Designing a minibinder for Salmonella enterica profilin

A phenylalanine on a loop, beside a stretch of largely nonpolar strands, is the landmark of this site on profilin from Salmonella enterica. Every structure and effect described here is computed, and none is measured.

Target: MQHVDIRSQIITGAWEIDSDMKFCELHGDVAEVFNDATKSFVGVKYSPVLYVGKQVVSGCNYMFVCKQILSTEHKDTHVVKMVVYKPVAGKAEILSVEQLL

Starting binder: MLEPFKKMFKAVQLSEKEAEKLAERVAKKFKGKDLKKIPKEEVIDYLLLKGIIQLLNILIAKGPGKKEMEKMKKNVKEFSKMVKEFEKKYLNN

Backbone model:
């Protein structure tokens, strides 16, 4: 249950909504953050649908809507809201995944 | 039917009130349609596009900078075209 954890409670500041939204496409630096956070999972693939915006912290939080595709026989697919934290230095990490559908 | 739509619209950062209003409007467009006959991924894309368009229109109404407004208006136009194609294909027979 508690993958919305202590780190999500520490996050402050307003979300800056992306004015140059693209559908099913990420622009350069945001794409790198998403791929860094998501490419190492076994049994699940995340396919980006929307980069919603960012929140400046000591580093940056990035909000996405993406498809979560399970490595099941039927390729079970969910839509999730994902928050990724990118520190100033280091690997991006997923802070939360909320299933929408 | 309204709750899943509202959840999707809140995820694209519409307020509770705006998400509920949009969910009601979208639900009306599906009234009398068999959702099982529409590919699930196309329904998902449609919902997200509807939510994005509504969010961008709200932001445009707040008077952003000229460069930001031009980007938002361009996106609304492009996404609206995709929405109209879905509606023509599945909802507007």

That phenylalanine is target F23. Binder helix 1 lies by the target's C-terminal strand, helix 3 crosses the strands, and helix 4 follows the loop from target S19 to F23. Each mutant is made from the current lead, initially the starting binder, and compared with it.

Mutant 1. Q: Does the binder gain or lose affinity with D45N, E68D and K71R? A: It is predicted to lose a great deal. In helix 3, N45 still touches target F23 but gives up the salt bridge to target K67. In helix 4, D68 adds polar bonds to target R7 and S19, while R71 stays against target D20. The lost bridge is a plausible cause, though not an isolated one.

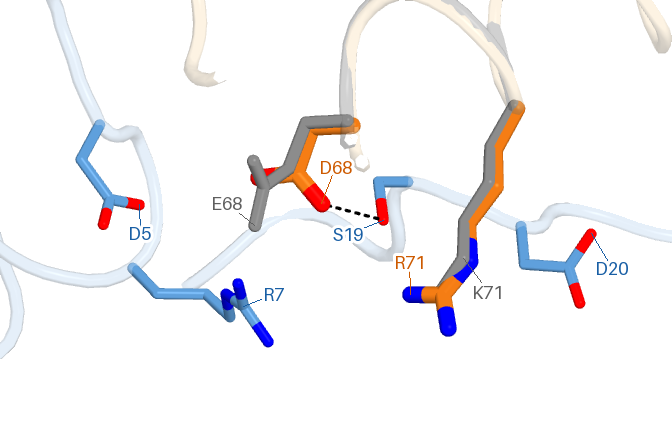
E68D and K71R near target D5, R7, S19 and D20, with the old binder overlaid on the new pose, old side chains gray, new ones orange and target residues blue. Here and below, any dashes link polar atoms that lie close in one sampled model; the description keeps to bonds found in a majority of the models.

Mutant 2. Q: Would A11V tighten or loosen the grip? A: Loosen it, by prediction. This helix 1 position keeps target L100 and now reaches target K81, but binder I52 and F79 lose target F23. The bulkier valine may disturb the fit farther along the site.

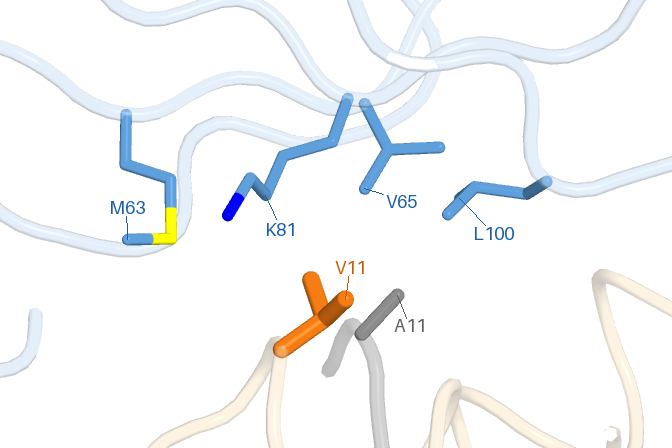
A11V among target M63, V65, K81 and L100.

Mutant 3. Q: Is D45L a stronger binder than the current lead, or a weaker one? A: Far weaker, as modelled. Aspartate lies against target F23 and pairs with target K67, whereas the leucine mutant cannot be placed reliably. As with asparagine, the missing negative charge is a likely reason.

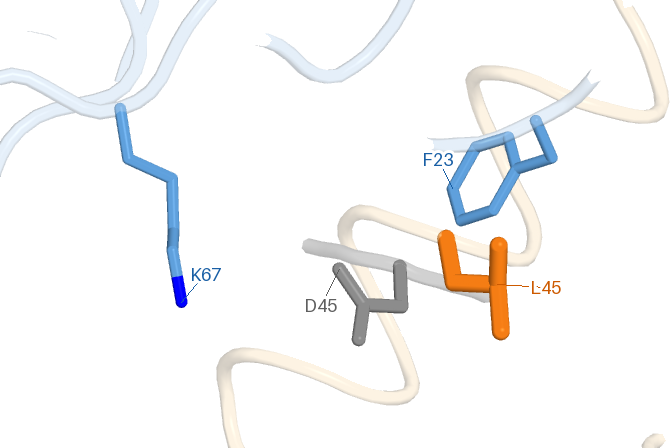
D45L with target F23 and K67.

Mutant 4. Q: Is affinity gained or lost with E41L, L55V and L59I, all in helix 3? A: Predicted affinity falls. L41 touches target K67 but cannot form glutamate's salt bridge. V55 only grazes target I17, and I59 keeps leucine's contact there. Losing the charge pair may matter, but the replacements are not tested separately.

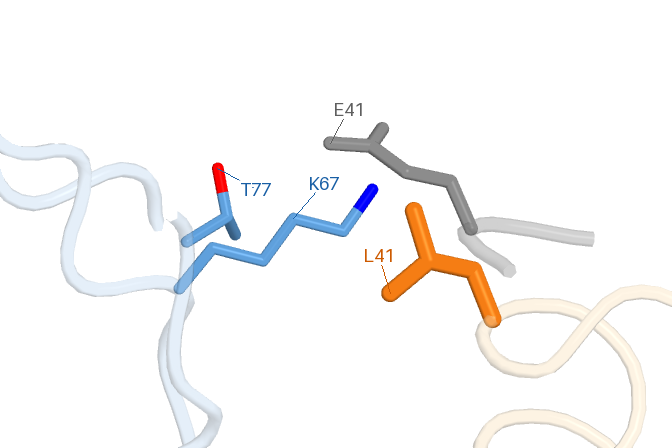
E41L beside target K67 and T77.

Mutant 5. Q: Would A11V, E41D and N75Y tighten or loosen the hold? A: Loosen it greatly, the prediction says. In the current lead, these positions meet target L100, K67 and the M21 backbone, respectively. The mutant yields no dependable complex, so contacts cannot apportion the blame.

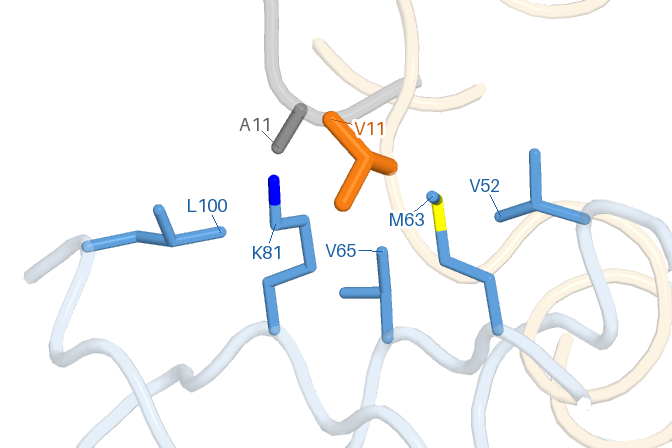
A11V, overlaid on the earlier pose, with target V52, M63, V65, K81 and L100.

Mutant 6. Q: Does K71R alone make a stronger or a weaker binder? A: Neither; computed binding is about the same, and the current lead stays. Arginine preserves the positive charge beside target D20 and adds a hydrogen bond to target S19, while binder I52 and F79 slip off target F23. By itself, then, K71R seems unable to explain mutant 1.

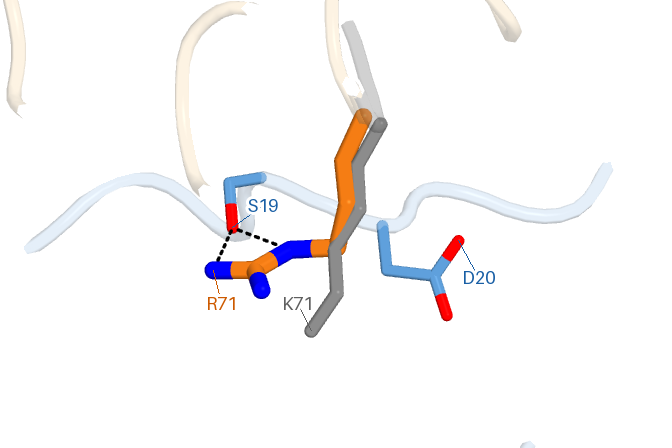
K71R beside target S19 and D20.

Mutant 7. Q: Does F79L gain or lose affinity? A: It loses heavily in the prediction. The helix 4 phenylalanine rests on target K22 and F23, whereas leucine only brushes F23, which binder I52 also releases. A broad ring appears to cover this loop better than a smaller, branched side chain.

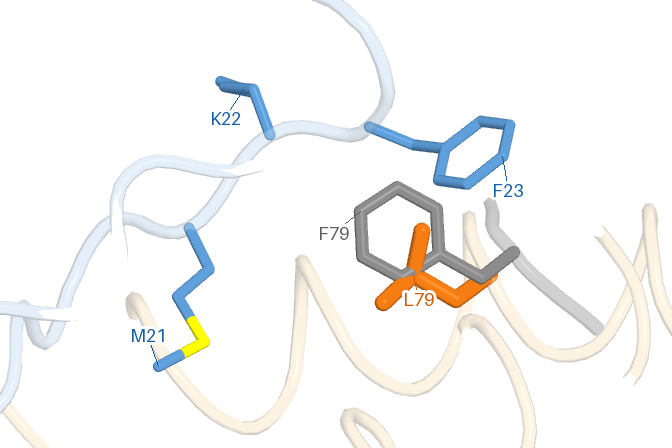
F79L with target M21, K22 and F23.

Mutant 8. Q: Would K7R, L55F and E68A tighten or loosen the grip? A: Tighten it, as modelled, and all three are carried forward. In helix 3, F55 settles on target I17 and M21, which leucine scarcely reaches. Binder R7 hydrogen-bonds to the backbone of target L100 instead of Q99, and A68 lets go of target S19. Elsewhere, binder K40 gains a bond to the target T77 backbone. Fuller nonpolar packing may help, but no single replacement can take the credit.

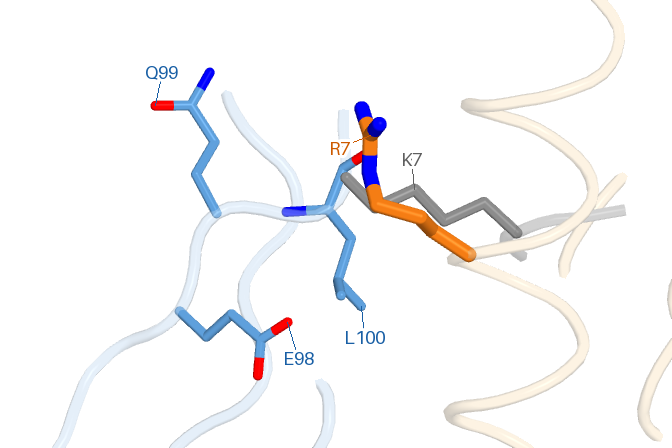
K7R alongside target E98, Q99 and L100.

Mutant 9. Q: Which describes the mutant with P4K, V76I and M82F, stronger or weaker? A: Much weaker, by prediction. In helix 1, K4 gains contact with target L101, while binder R7 stops resting on target L100. In helix 4, position 76 still has no steady partner, and F82 loses methionine's contact with target F23. Perhaps a rigid ring fits poorly where a flexible chain sits.

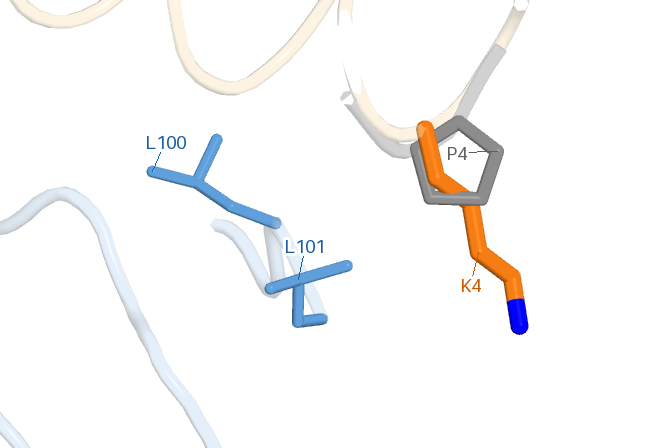
P4K near target L100 and L101.

Mutant 10. Q: Does L49A raise or lower affinity? A: Computed affinity drops sharply. Leucine in helix 3 presses against target F23, which alanine hardly reaches. Binder L48 picks up contact with that ring, apparently without making good the missing bulk.

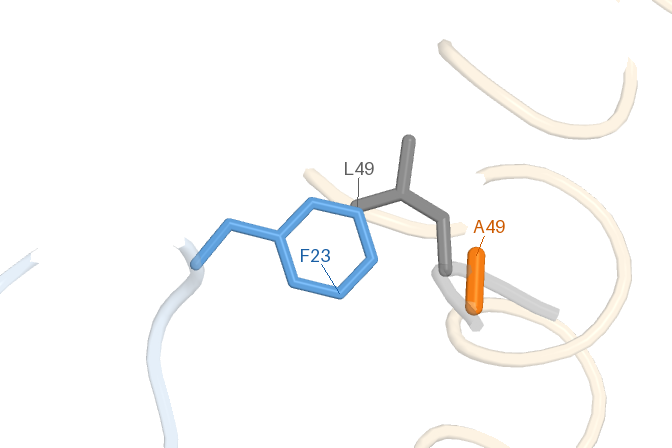
L49A facing target F23.

Mutant 11. Q: Would F55T tighten or loosen the hold? A: Loosen it severely, in the model. Threonine keeps target I17 but loses M21, the binder shifts, and the bridge from binder D45 to target K67 breaks. A large nonpolar side chain here seems to help seat the whole helix.

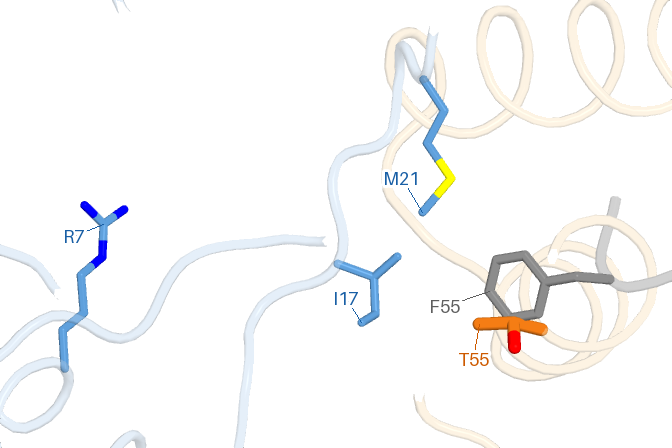
F55T with target R7, I17 and M21.

Mutant 12. Q: Is L49Y stronger or weaker than the current lead? A: It is predicted to be far weaker. Tyrosine still meets target F23, but binder L48 loses target V49, and binder N75 loses its bond to the target D20 backbone. Taken with alanine, this suggests a space that suits leucine's size and shape.

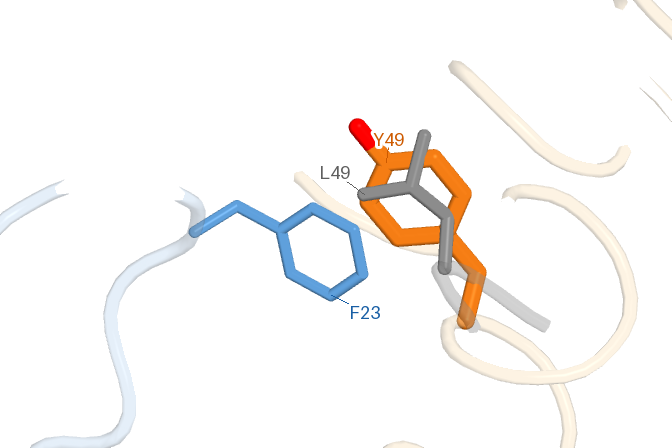
L49Y facing target F23.

Mutant 13. Q: Do R7H, L14F and I44L bring a gain or a loss of affinity? A: A large predicted loss. H7 lacks arginine's bond to the target L100 backbone, loop position 14 remains without a steady partner, and L44 adds target L101 to V79. The binder moves, and its Q13 leaves target I17 and V52. Any of the three could be responsible.

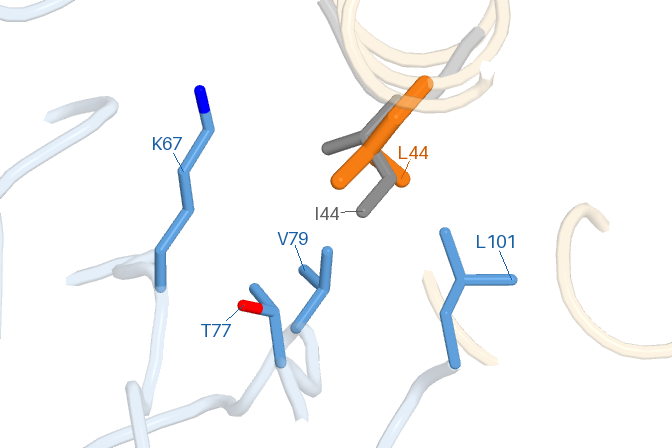
I44L among target K67, T77, V79 and L101.

Mutant 14. Q: Would M72R tighten or loosen the grip? A: Tighten it, by prediction, so this becomes the current lead. Methionine in helix 4 merely leans on target S19, whereas arginine hydrogen-bonds to it. Neighbouring binder K71 also gains a salt bridge to target D20. A positive hydrogen-bond donor plausibly suits this polar, acidic stretch of loop.

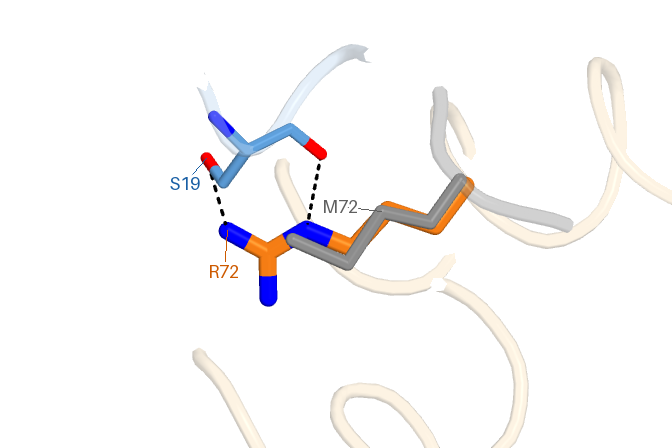
M72R beside target S19.

Mutant 15. Q: Does I44V give a stronger or a weaker binder? A: A much weaker one, as computed. Isoleucine in helix 3 sits against target V79, while valine, one carbon smaller, only skims V79 and L101. Even a small gap over these strands appears costly.

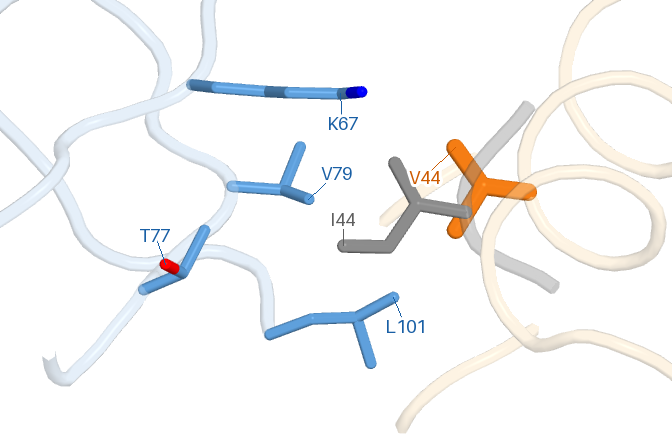
I44V among target K67, T77, V79 and L101.

Mutant 16. Q: Does L49F gain or lose affinity? A: It is expected to lose a great deal. No trustworthy arrangement emerges to show what becomes of leucine's contact with target F23. Since phenylalanine lacks tyrosine's hydroxyl and also fares badly, ring bulk is the likelier trouble in both.

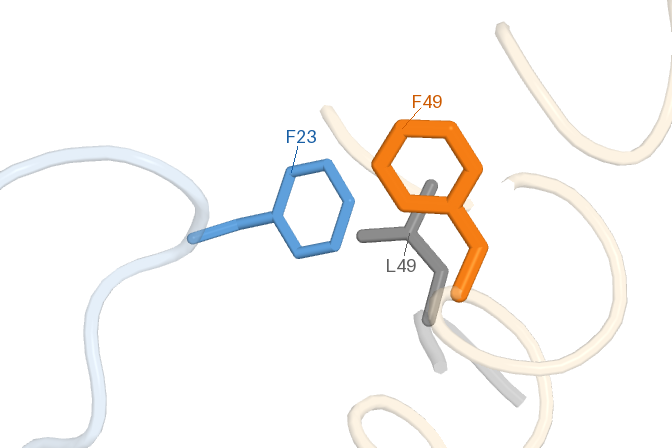
L49F with target F23.

The best design overall is mutant 14, carrying K7R, L55F, E68A and M72R, and it is predicted to bind far better than the start.

Final binder: MLEPFKRMFKAVQLSEKEAEKLAERVAKKFKGKDLKKIPKEEVIDYLLLKGIIQFLNILIAKGPGKKAMEKRKKNVKEFSKMVKEFEKKYLNN

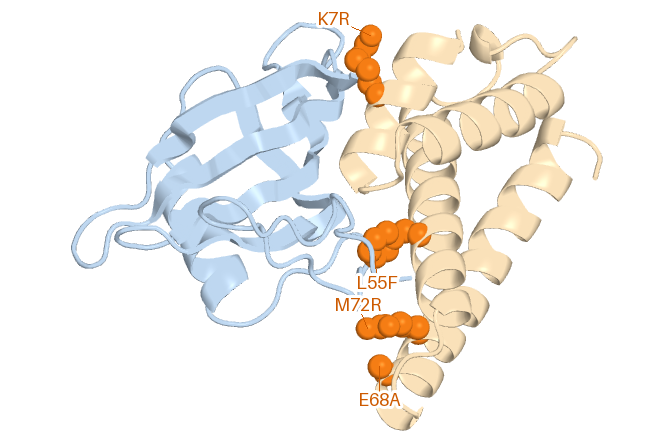
The final complex, with the target pale blue, the binder pale orange and side chains that differ from the start as orange spheres.

What, then, does this target want? The predictions favor close nonpolar packing around target F23, supplied by binder L49, F79 and probably M82. They also favor phenylalanine at binder position 55, over target I17 and M21, and isoleucine at 44, over target V79. Around this core, they favor acidic binder D45, and probably E41, facing target K67, with arginine at 72 and a basic residue at 71 toward target S19 and D20. In the binder, they advise against neutralizing D45, shrinking I44, L49, F55 or F79, putting an aromatic ring at 49, or enlarging A11 to valine.